# Variants of a nanobody against a peptidyl-prolyl cis-trans isomerase

The target, a peptidyl-prolyl cis-trans isomerase: MPRQPGTYAIFNTSEGNIVCRLFEKDAPKTLQNFTELAEGKREWVHPNTRKKSSDRLYDGTIFHRVIPNFMIQGGDPQGTGMGGPGYQFEDETRGSSHKFDKPGKLAMANAGPNTNGSQFFITVAATDWLTGKHTIFGEVIEGQDVVDKIANLPRGRQDRPNKDVKLQSVEIERV

The starting nanobody, numbered sequentially along its chain: DVQLVESGGGLVQPGGSLRLSCAASESISGSEVLAWYRQGPGEQRELVAVIVGETRTHYADSVKGRFTISRDNAKNMVYLLMSNLRPEDTAVYYCNRPFRSPWGQGTQVTVSS

This is the structural model for those sequences.
Amino acid sequence: MPRQPGTYAIFNTSEGNIVCRLFEKDAPKTLQNFTELAEGKREWVHPNTRKKSSDRLYDGTIFHRVIPNFMIQGGDPQGTGMGGPGYQFEDETRGSSHKFDKPGKLAMANAGPNTNGSQFFITVAATDWLTGKHTIFGEVIEGQDVVDKIANLPRGRQDRPNKDVKLQSVEIERV
Amino acid sequence: DVQLVESGGGLVQPGGSLRLSCAASESISGSEVLAWYRQGPGEQRELVAVIVGETRTHYADSVKGRFTISRDNAKNMVYLLMSNLRPEDTAVYYCNRPFRSPWGQGTQVTVSS
Repeated sequence: MPRQPGTYAIFNTSEGNIVCRLFEKDAPKTLQNFTELAEGKREWVHPNTRKKSSDRLYDGTIFHRVIPNFMIQGGDPQGTGMGGPGYQFEDETRGSSHKFDKPGKLAMANAGPNTNGSQFFITVAATDWLTGKHTIFGEVIEGQDVVDKIANLPRGRQDRPNKDVKLQSVEIERV
Repeated sequence: DVQLVESGGGLVQPGGSLRLSCAASESISGSEVLAWYRQGPGEQRELVAVIVGETRTHYADSVKGRFTISRDNAKNMVYLLMSNLRPEDTAVYYCNRPFRSPWGQGTQVTVSS
């Protein structure tokens, strides 16, 4: 079936594909950041090398932290939760109509107000206590079963899956 | 990085109570989201309770009505008061901020007669 007009992110993971519709109107800066990092159209600084890069940031990253009844988290080029793209930017939560009132929300991870970088998470449950604290920039339209599967994989210290779950690529589809 | 250290676990009979403590190594913002998690034997870690600011709380269904999360910003402490404990509450309990790592060592709670 053809997709409705809009911008979509296709997460090609080692566990299957996840498709999110992105919210251009509600989170334009976040969406620009995410799509440009995904497509290799934005300069960033690799946390390990401290050198500038224009590589597709999300290609080959992992979901480094997965928690049942909560979310899966990825988008760190360092793969630890401590990294990012070498810059931070403001939240886009004011005026947003989106809430964490059901599973399948795509949102920016952060270290407090206005500390967005590259890390993101996808929810597997309602997490309404996050509403207003994290920019919601998309929602799952296909592959919630893949998200749920990843959240329940066996994991070790730091909630890292015992076998890495690779985010092989993020493809941006503009319809 | 802020270290969070859990304490106050122990052996308790069913129906009993415990208060867990989480001490932060430095001041935590009053607006920070803080949470307790637990991992039972052979189980995966799960979210148990959340506090947003000083008063807004959220609980997993399995503990709602029995557990109370609170914080004391002057002491850099977060607490989990556990009442009417059941054998299935047996777990290592962890305190953390939802999107931060690393995890601490946790504190063992064992509910057994």

All structures and binding effects described here are computed, and none has been measured.

## 1. R100W

With R100W, the binder is expected to bind less tightly. The change replaces a flexible, positively charged side chain in CDR3 with a large aromatic one. Neither sequence is placed reliably on the target, so contacts cannot explain the difference. The starting design remains the parent sequence.

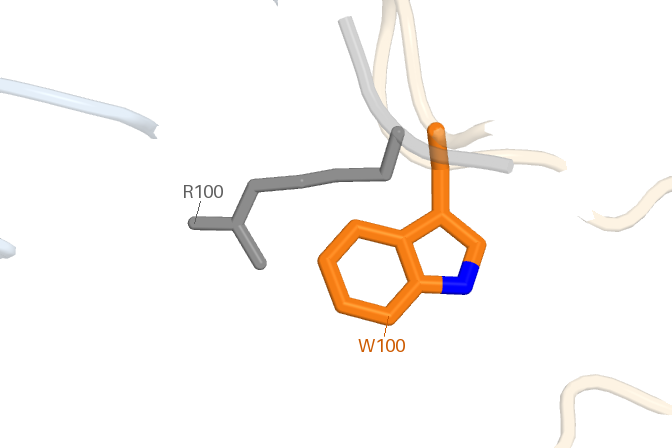
R100W, with the old binder laid onto the new pose and no target residue near enough to draw; close-ups show old side chains in gray, new ones in orange and target residues in blue. The close-ups each come from a single predicted structure, whose polar contacts are dashed; only those that persist from model to model count as bonds in the text.

## 2. V33L, P98V and F99L

Together, V33L, P98V and F99L are expected to weaken binding. The CDR1 side chain grows, while CDR3 gives up both a backbone-constraining proline and an aromatic ring. The binding geometry stays uncertain, and the three effects cannot be separated. None of the changes is kept.

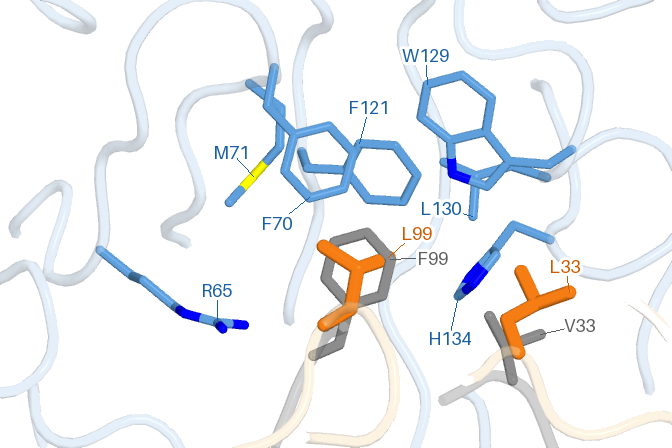
F99L and V33L, with target residues including Phe70, Met71, Phe121 and Trp129.

## 3. F99A

Comparing F99A with the parent sequence, the predicted advantage in binding goes to the parent. Alanine leaves only a methyl group at this CDR3 position. The lost nonpolar surface may matter, although there is no dependable model of either complex to confirm it. Phe99 stays.

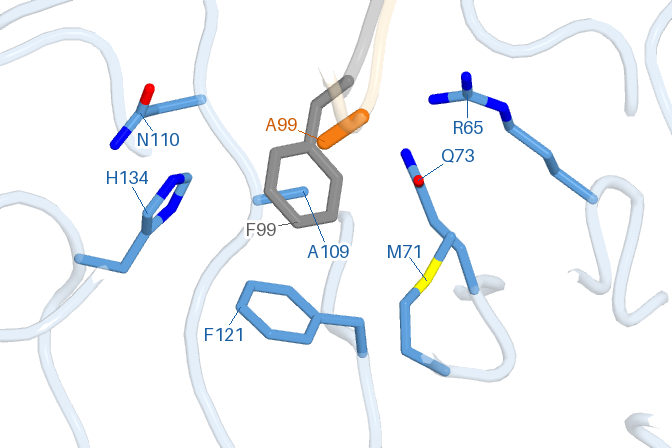
F99A, with target residues including Met71, Gln73, Phe121 and His134.

## 4. R97I

With R97I, the binder is expected to bind more tightly. The complex now takes a defined arrangement, yet Ile97, in CDR3, makes no persistent contact with the target. The benefit is therefore probably indirect: a branched, uncharged residue may favor a loop shape that presents its neighbors well. This variant becomes the parent sequence.

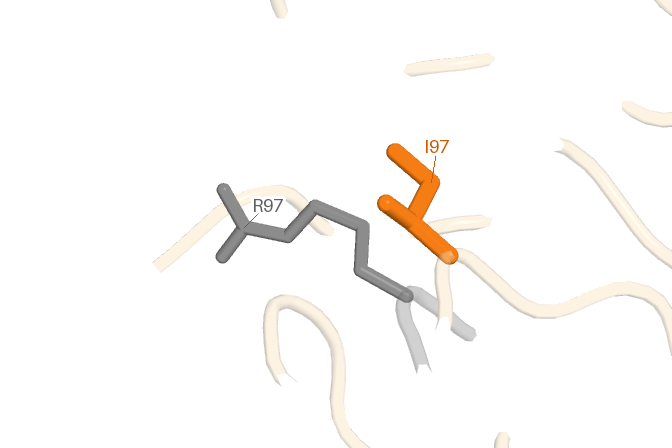
R97I, with no target residue near enough to draw.

## 5. F99D

F99D is expected to weaken binding. In the parent, the binder's Phe99 sits in a largely nonpolar pocket formed by the target's Phe70, Met71, Gln73, Phe121, Leu130 and His134. With aspartate, the binder can no longer be placed reliably. A short carboxylate would probably fill this pocket poorly and pay heavily for shedding its water. The change is discarded.

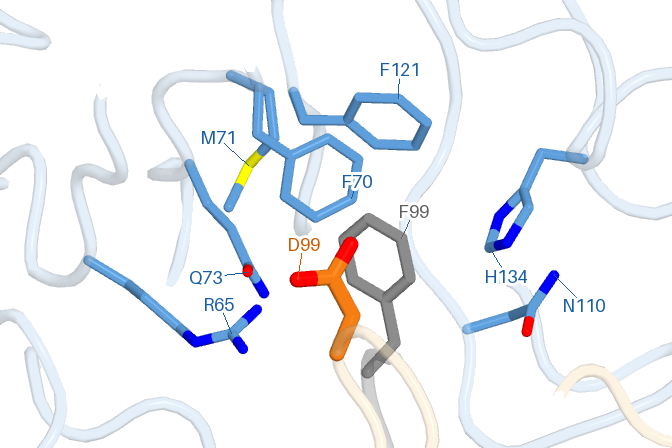
F99D laid onto the parent's pose, with target residues including Phe70, Met71, Phe121 and His134.

## 6. V50Y, V52Y and F99L

Between the variant carrying V50Y, V52Y and F99L and its parent, predicted binding favors the parent by a wide margin. The binder's CDR2 valines both rest against the target's Trp129, while Phe99 occupies the pocket. The variant has no well-defined position. Tyrosines may crowd a tryptophan that valines already reach, but the leucine could also contribute. The parent is retained.

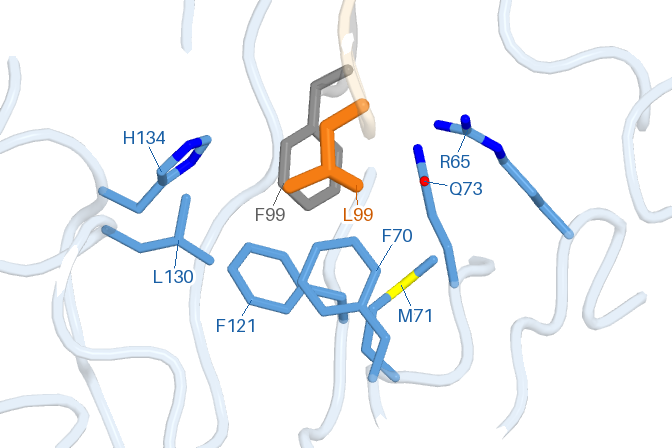
F99L, with target residues including Phe70, Met71, Phe121 and Leu130.

## 7. R100F

With R100F, the binder is expected to bind less tightly. Its Arg100 lies against the target's Ala111 and hydrogen-bonds to that residue's backbone. A phenyl ring cannot make this bond, and the variant's placement becomes uncertain. Taken with R100W, this suggests that aromatic bulk is a poor substitute for a long hydrogen-bond donor here. Arg100 stays.

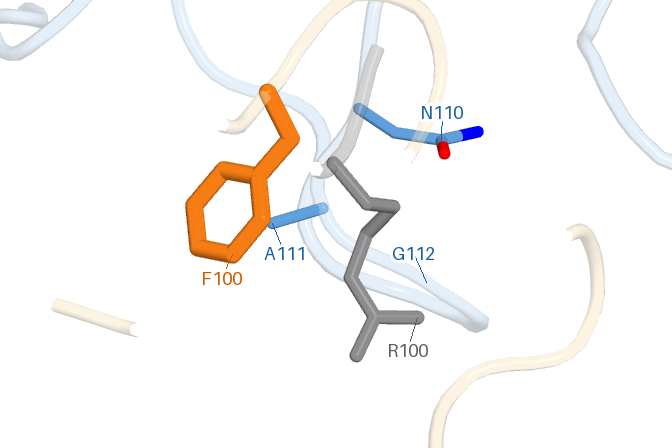
R100F, with the target's Asn110, Ala111 and Gly112.

## 8. S31Y, H58T and F99W

The combination of S31Y, H58T and F99W is expected to weaken binding greatly. In the parent, the backbone of Ser31 in CDR1 hydrogen-bonds to the target's Lys133, His58 in CDR2 lies against the target's Trp129, and Phe99 fills the pocket. No trustworthy arrangement emerges for the variant. Threonine may offer Trp129 too little surface, or tryptophan may overfill the pocket, but neither effect is isolated. All three changes are dropped.

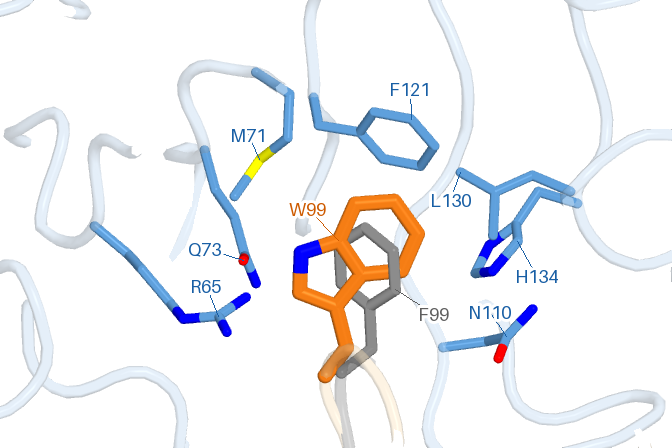
F99W laid onto the parent's pose, with target residues including Met71, Phe121, Leu130 and His134.

## 9. P102N

Set against P102N, the parent sequence has the predicted edge in binding. The binder's Pro102 only grazes the target's Gln158, so the contact does little to explain why the variant loses its defined position. Proline may instead help by stiffening the end of CDR3, and it is kept.

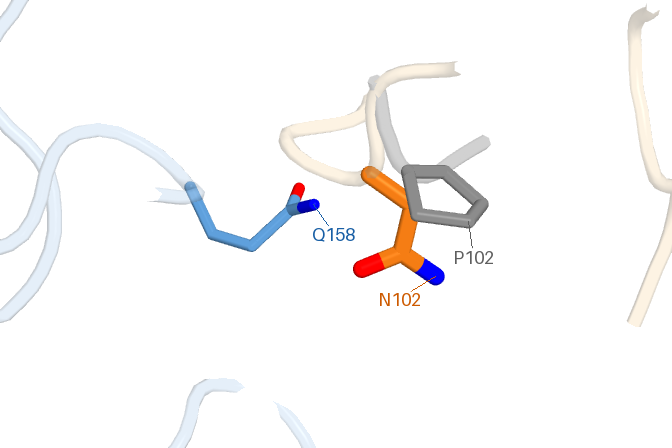
P102N laid onto the parent's pose, with the target's Gln158.

## 10. V33P, V52I and R56T

With V33P, V52I and R56T, the binder is expected to bind far less tightly. Its Val33 touches the target's Trp129 and Lys133, and its Val52 also meets Trp129, whereas Arg56 in CDR2 has no lasting contact in this parent. The variant cannot be positioned with confidence. Proline could distort CDR1 and isoleucine could crowd the tryptophan, though the loss cannot be assigned to one change. The parent stands.

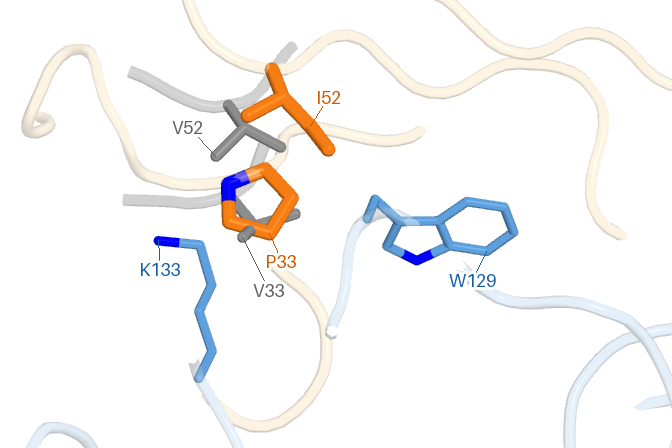
V33P and V52I, with the target's Trp129 and Lys133.

## 11. V50M, F99S and R100I

V50M, F99S and R100I together are expected to weaken binding severely. They alter the binder's contacts with the target's Trp129, nonpolar pocket and Ala111, respectively, and leave the geometry unresolved. Serine is small and polar, and the isoleucine side chain cannot hydrogen-bond, so a loss is plausible given the earlier single changes at 99 and 100. The effect of Met50 is unknown. None is carried forward.

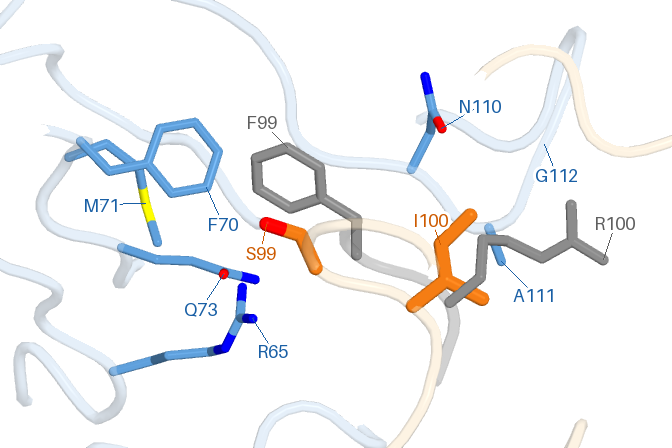
F99S and R100I laid onto the parent's pose, with target residues including Phe70, Met71 and Ala111.

## 12. V33K, V50T and N96I

When V33K, V50T and N96I are weighed against the parent, the prediction strongly favors the parent. The binder's Val33 and Val50 supply nonpolar surface to the target's Trp129, while Asn96 in CDR3 just brushes the target's Arg65. The variant finds no reliable placement. Lysine may bring an unwelcome positive charge near the target's Lys133, and threonine puts a hydroxyl where a methyl group was. These explanations remain untested individually, and the changes are discarded.

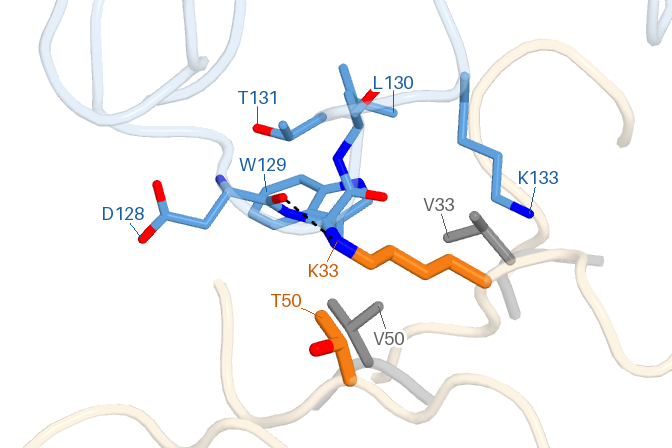
V33K and V50T, with target residues including Trp129 and Lys133.

## 13. S31D, N96L and F99M

With S31D, N96L and F99M, the binder is expected to bind far more tightly. Its Asp31 preserves the backbone hydrogen bond to the target's Lys133, and its Leu96 makes no regular contact. Met99 meets the same pocket residues as phenylalanine, apart from Gln73. Elsewhere, the binder's Pro98 gains contact with the target's Phe70 and a backbone hydrogen bond to the target's Arg65. The backbone of the binder's Gly104 also bonds to the target's Arg157.

Flexible methionine may let CDR3 settle more closely, and aspartate may complement the nearby lysine, but this variant cannot divide the credit. It becomes the parent sequence.

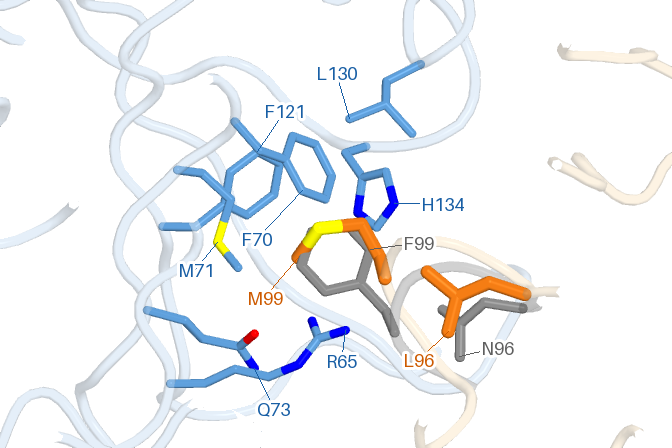
F99M and N96L, with target residues including Arg65, Phe70, Met71 and Phe121.

## 14. L34I, H58W and S101G

L34I, H58W and S101G together are expected to improve binding. The binder's Trp58 lies against the target's Trp129 as histidine did, but with a broader ring system. Position 34 in CDR1 still has no stable contact, and position 101 in CDR3 still only skims the target's Arg65. The backbone of the binder's Met99 gains a hydrogen bond to Arg65, while its framework Gln44 loses contact with the target's Pro68 and a hydrogen bond to the target's Asn152.

Better aromatic packing and a more pliable CDR3 are both possible explanations. All three changes pass into the parent sequence.

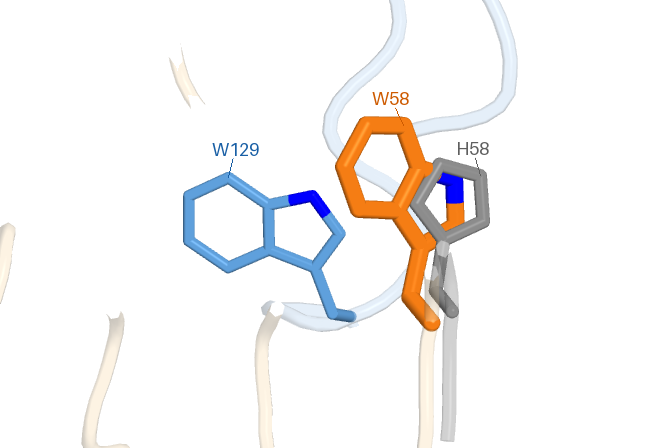
H58W, with the target's Trp129.

## 15. V52S, L96W and P98L

Comparing V52S, L96W and P98L with the parent, the predicted advantage lies heavily with the parent. There, the binder's Val52 touches the target's Trp129 and its Leu96 lightly touches the target's Arg65. Pro98 nestles against the target's Phe70 and Trp129, with its backbone bonded to Arg65. The variant's position is uncertain. Removing the proline may loosen this arrangement, although the polar serine or bulky tryptophan could also be responsible. The changes are dropped.

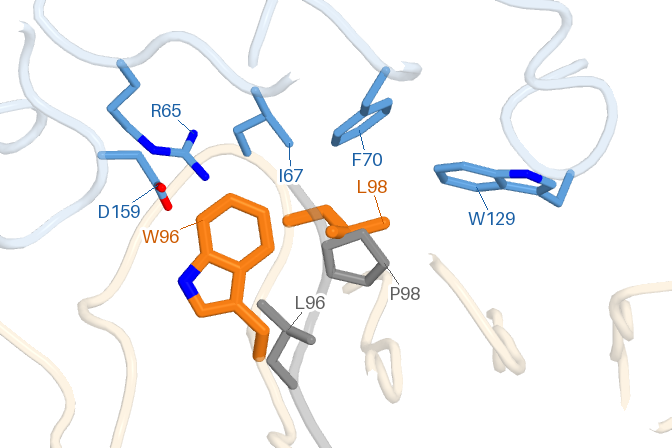
P98L and L96W, with target residues including Arg65, Phe70 and Trp129.

## 16. R56K, P98V and R100K

With R56K, P98V and R100K, the binder is expected to bind much less tightly. In this parent, Arg56 and Arg100 hydrogen-bond to the target backbone at Asp128 and Ala111, respectively, and Pro98 holds its place beside the target's aromatic rings. The variant yields no dependable arrangement. Lysine preserves charge but lacks arginine's reach and planar array of donors, which may matter. The simultaneous loss of proline prevents a firm conclusion, and the parent is kept.

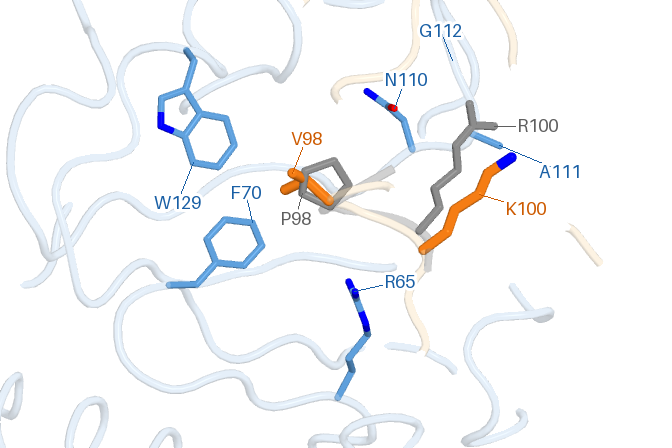
P98V and R100K, with target residues including Arg65, Phe70, Ala111 and Trp129.

## 17. M99F

M99F is expected to weaken binding greatly. Phenylalanine reaches the same target residues as methionine: Phe70, Met71, Phe121, Leu130 and His134. However, the backbone hydrogen bond from position 99 to the target's Arg65 disappears, as does the bond from the binder's Arg100 to the target's Ala111. The binder's Gln44 regains contact with the target's Pro68.

This single change isolates a preference for methionine in this background. The rigid ring probably fits the pocket only by shifting the surrounding loop away from its polar partners. Met99 stays.

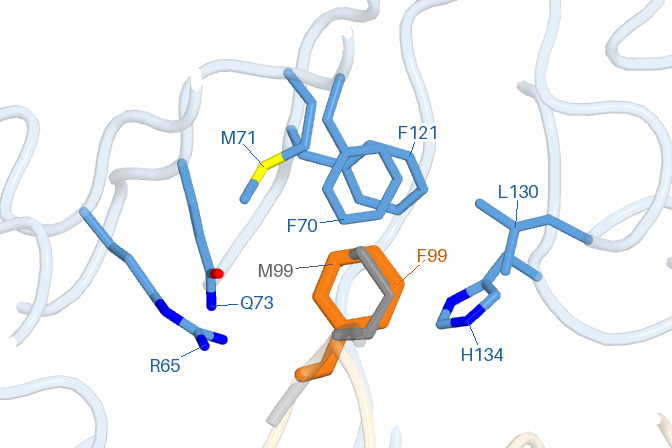
M99F, with target residues including Arg65, Phe70, Met71, Phe121 and His134.

## The resulting design

The best design is variant 14, which carries S31D, L34I, H58W, N96L, R97I, F99M and S101G. It has a confidently modelled interface and is predicted to bind far better than the starting nanobody.

Its sequence: DVQLVESGGGLVQPGGSLRLSCAASESISGDEVIAWYRQGPGEQRELVAVIVGETRTWYADSVKGRFTISRDNAKNMVYLLMSNLRPEDTAVYYCLIPMRGPWGQGTQVTVSS

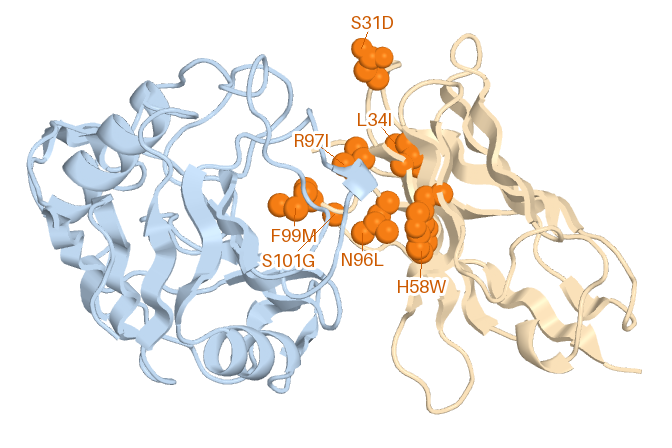
The whole final complex, with the target in pale blue, the binder in pale orange and side chains that differ from the start as orange spheres.

## What the predictions favor

For the pocket around the target's Phe70, Met71, Phe121, Leu130 and His134, the predictions favor a flexible, nonpolar side chain at binder position 99. Methionine outperforms phenylalanine, which in turn outperforms alanine and aspartate. Pro98 complements it, touching the target's Phe70 and Trp129, and both backbones hydrogen-bond to the target's Arg65. Ile97 is favored over arginine despite lacking a steady contact.

The target's Trp129 is the other center of the interface, surrounded by the binder's Val33, Leu47, Val50, Val52 and Trp58. Compact nonpolar residues appear to suit 33, 50 and 52, and a broad aromatic ring suits 58, although these positions were changed only in combinations.

Polar contacts complete the site. The binder's Arg56 and Arg100 bond to the target backbone at Asp128 and Ala111, and the backbone of its Asp31 bonds to the target's Lys133. In the framework, Arg45 forms a salt bridge with the target's Asp159, and Trp103 touches and hydrogen-bonds to the target's Gln158 and Asp159; neither was varied.

The predictions argue against very small or charged residues at 99, aromatic residues at 100 and asparagine in place of Pro102. More tentatively, they discourage replacing Pro98, exchanging the contacting arginines for lysine, or putting bulky or polar side chains in place of the valines around the target's Trp129.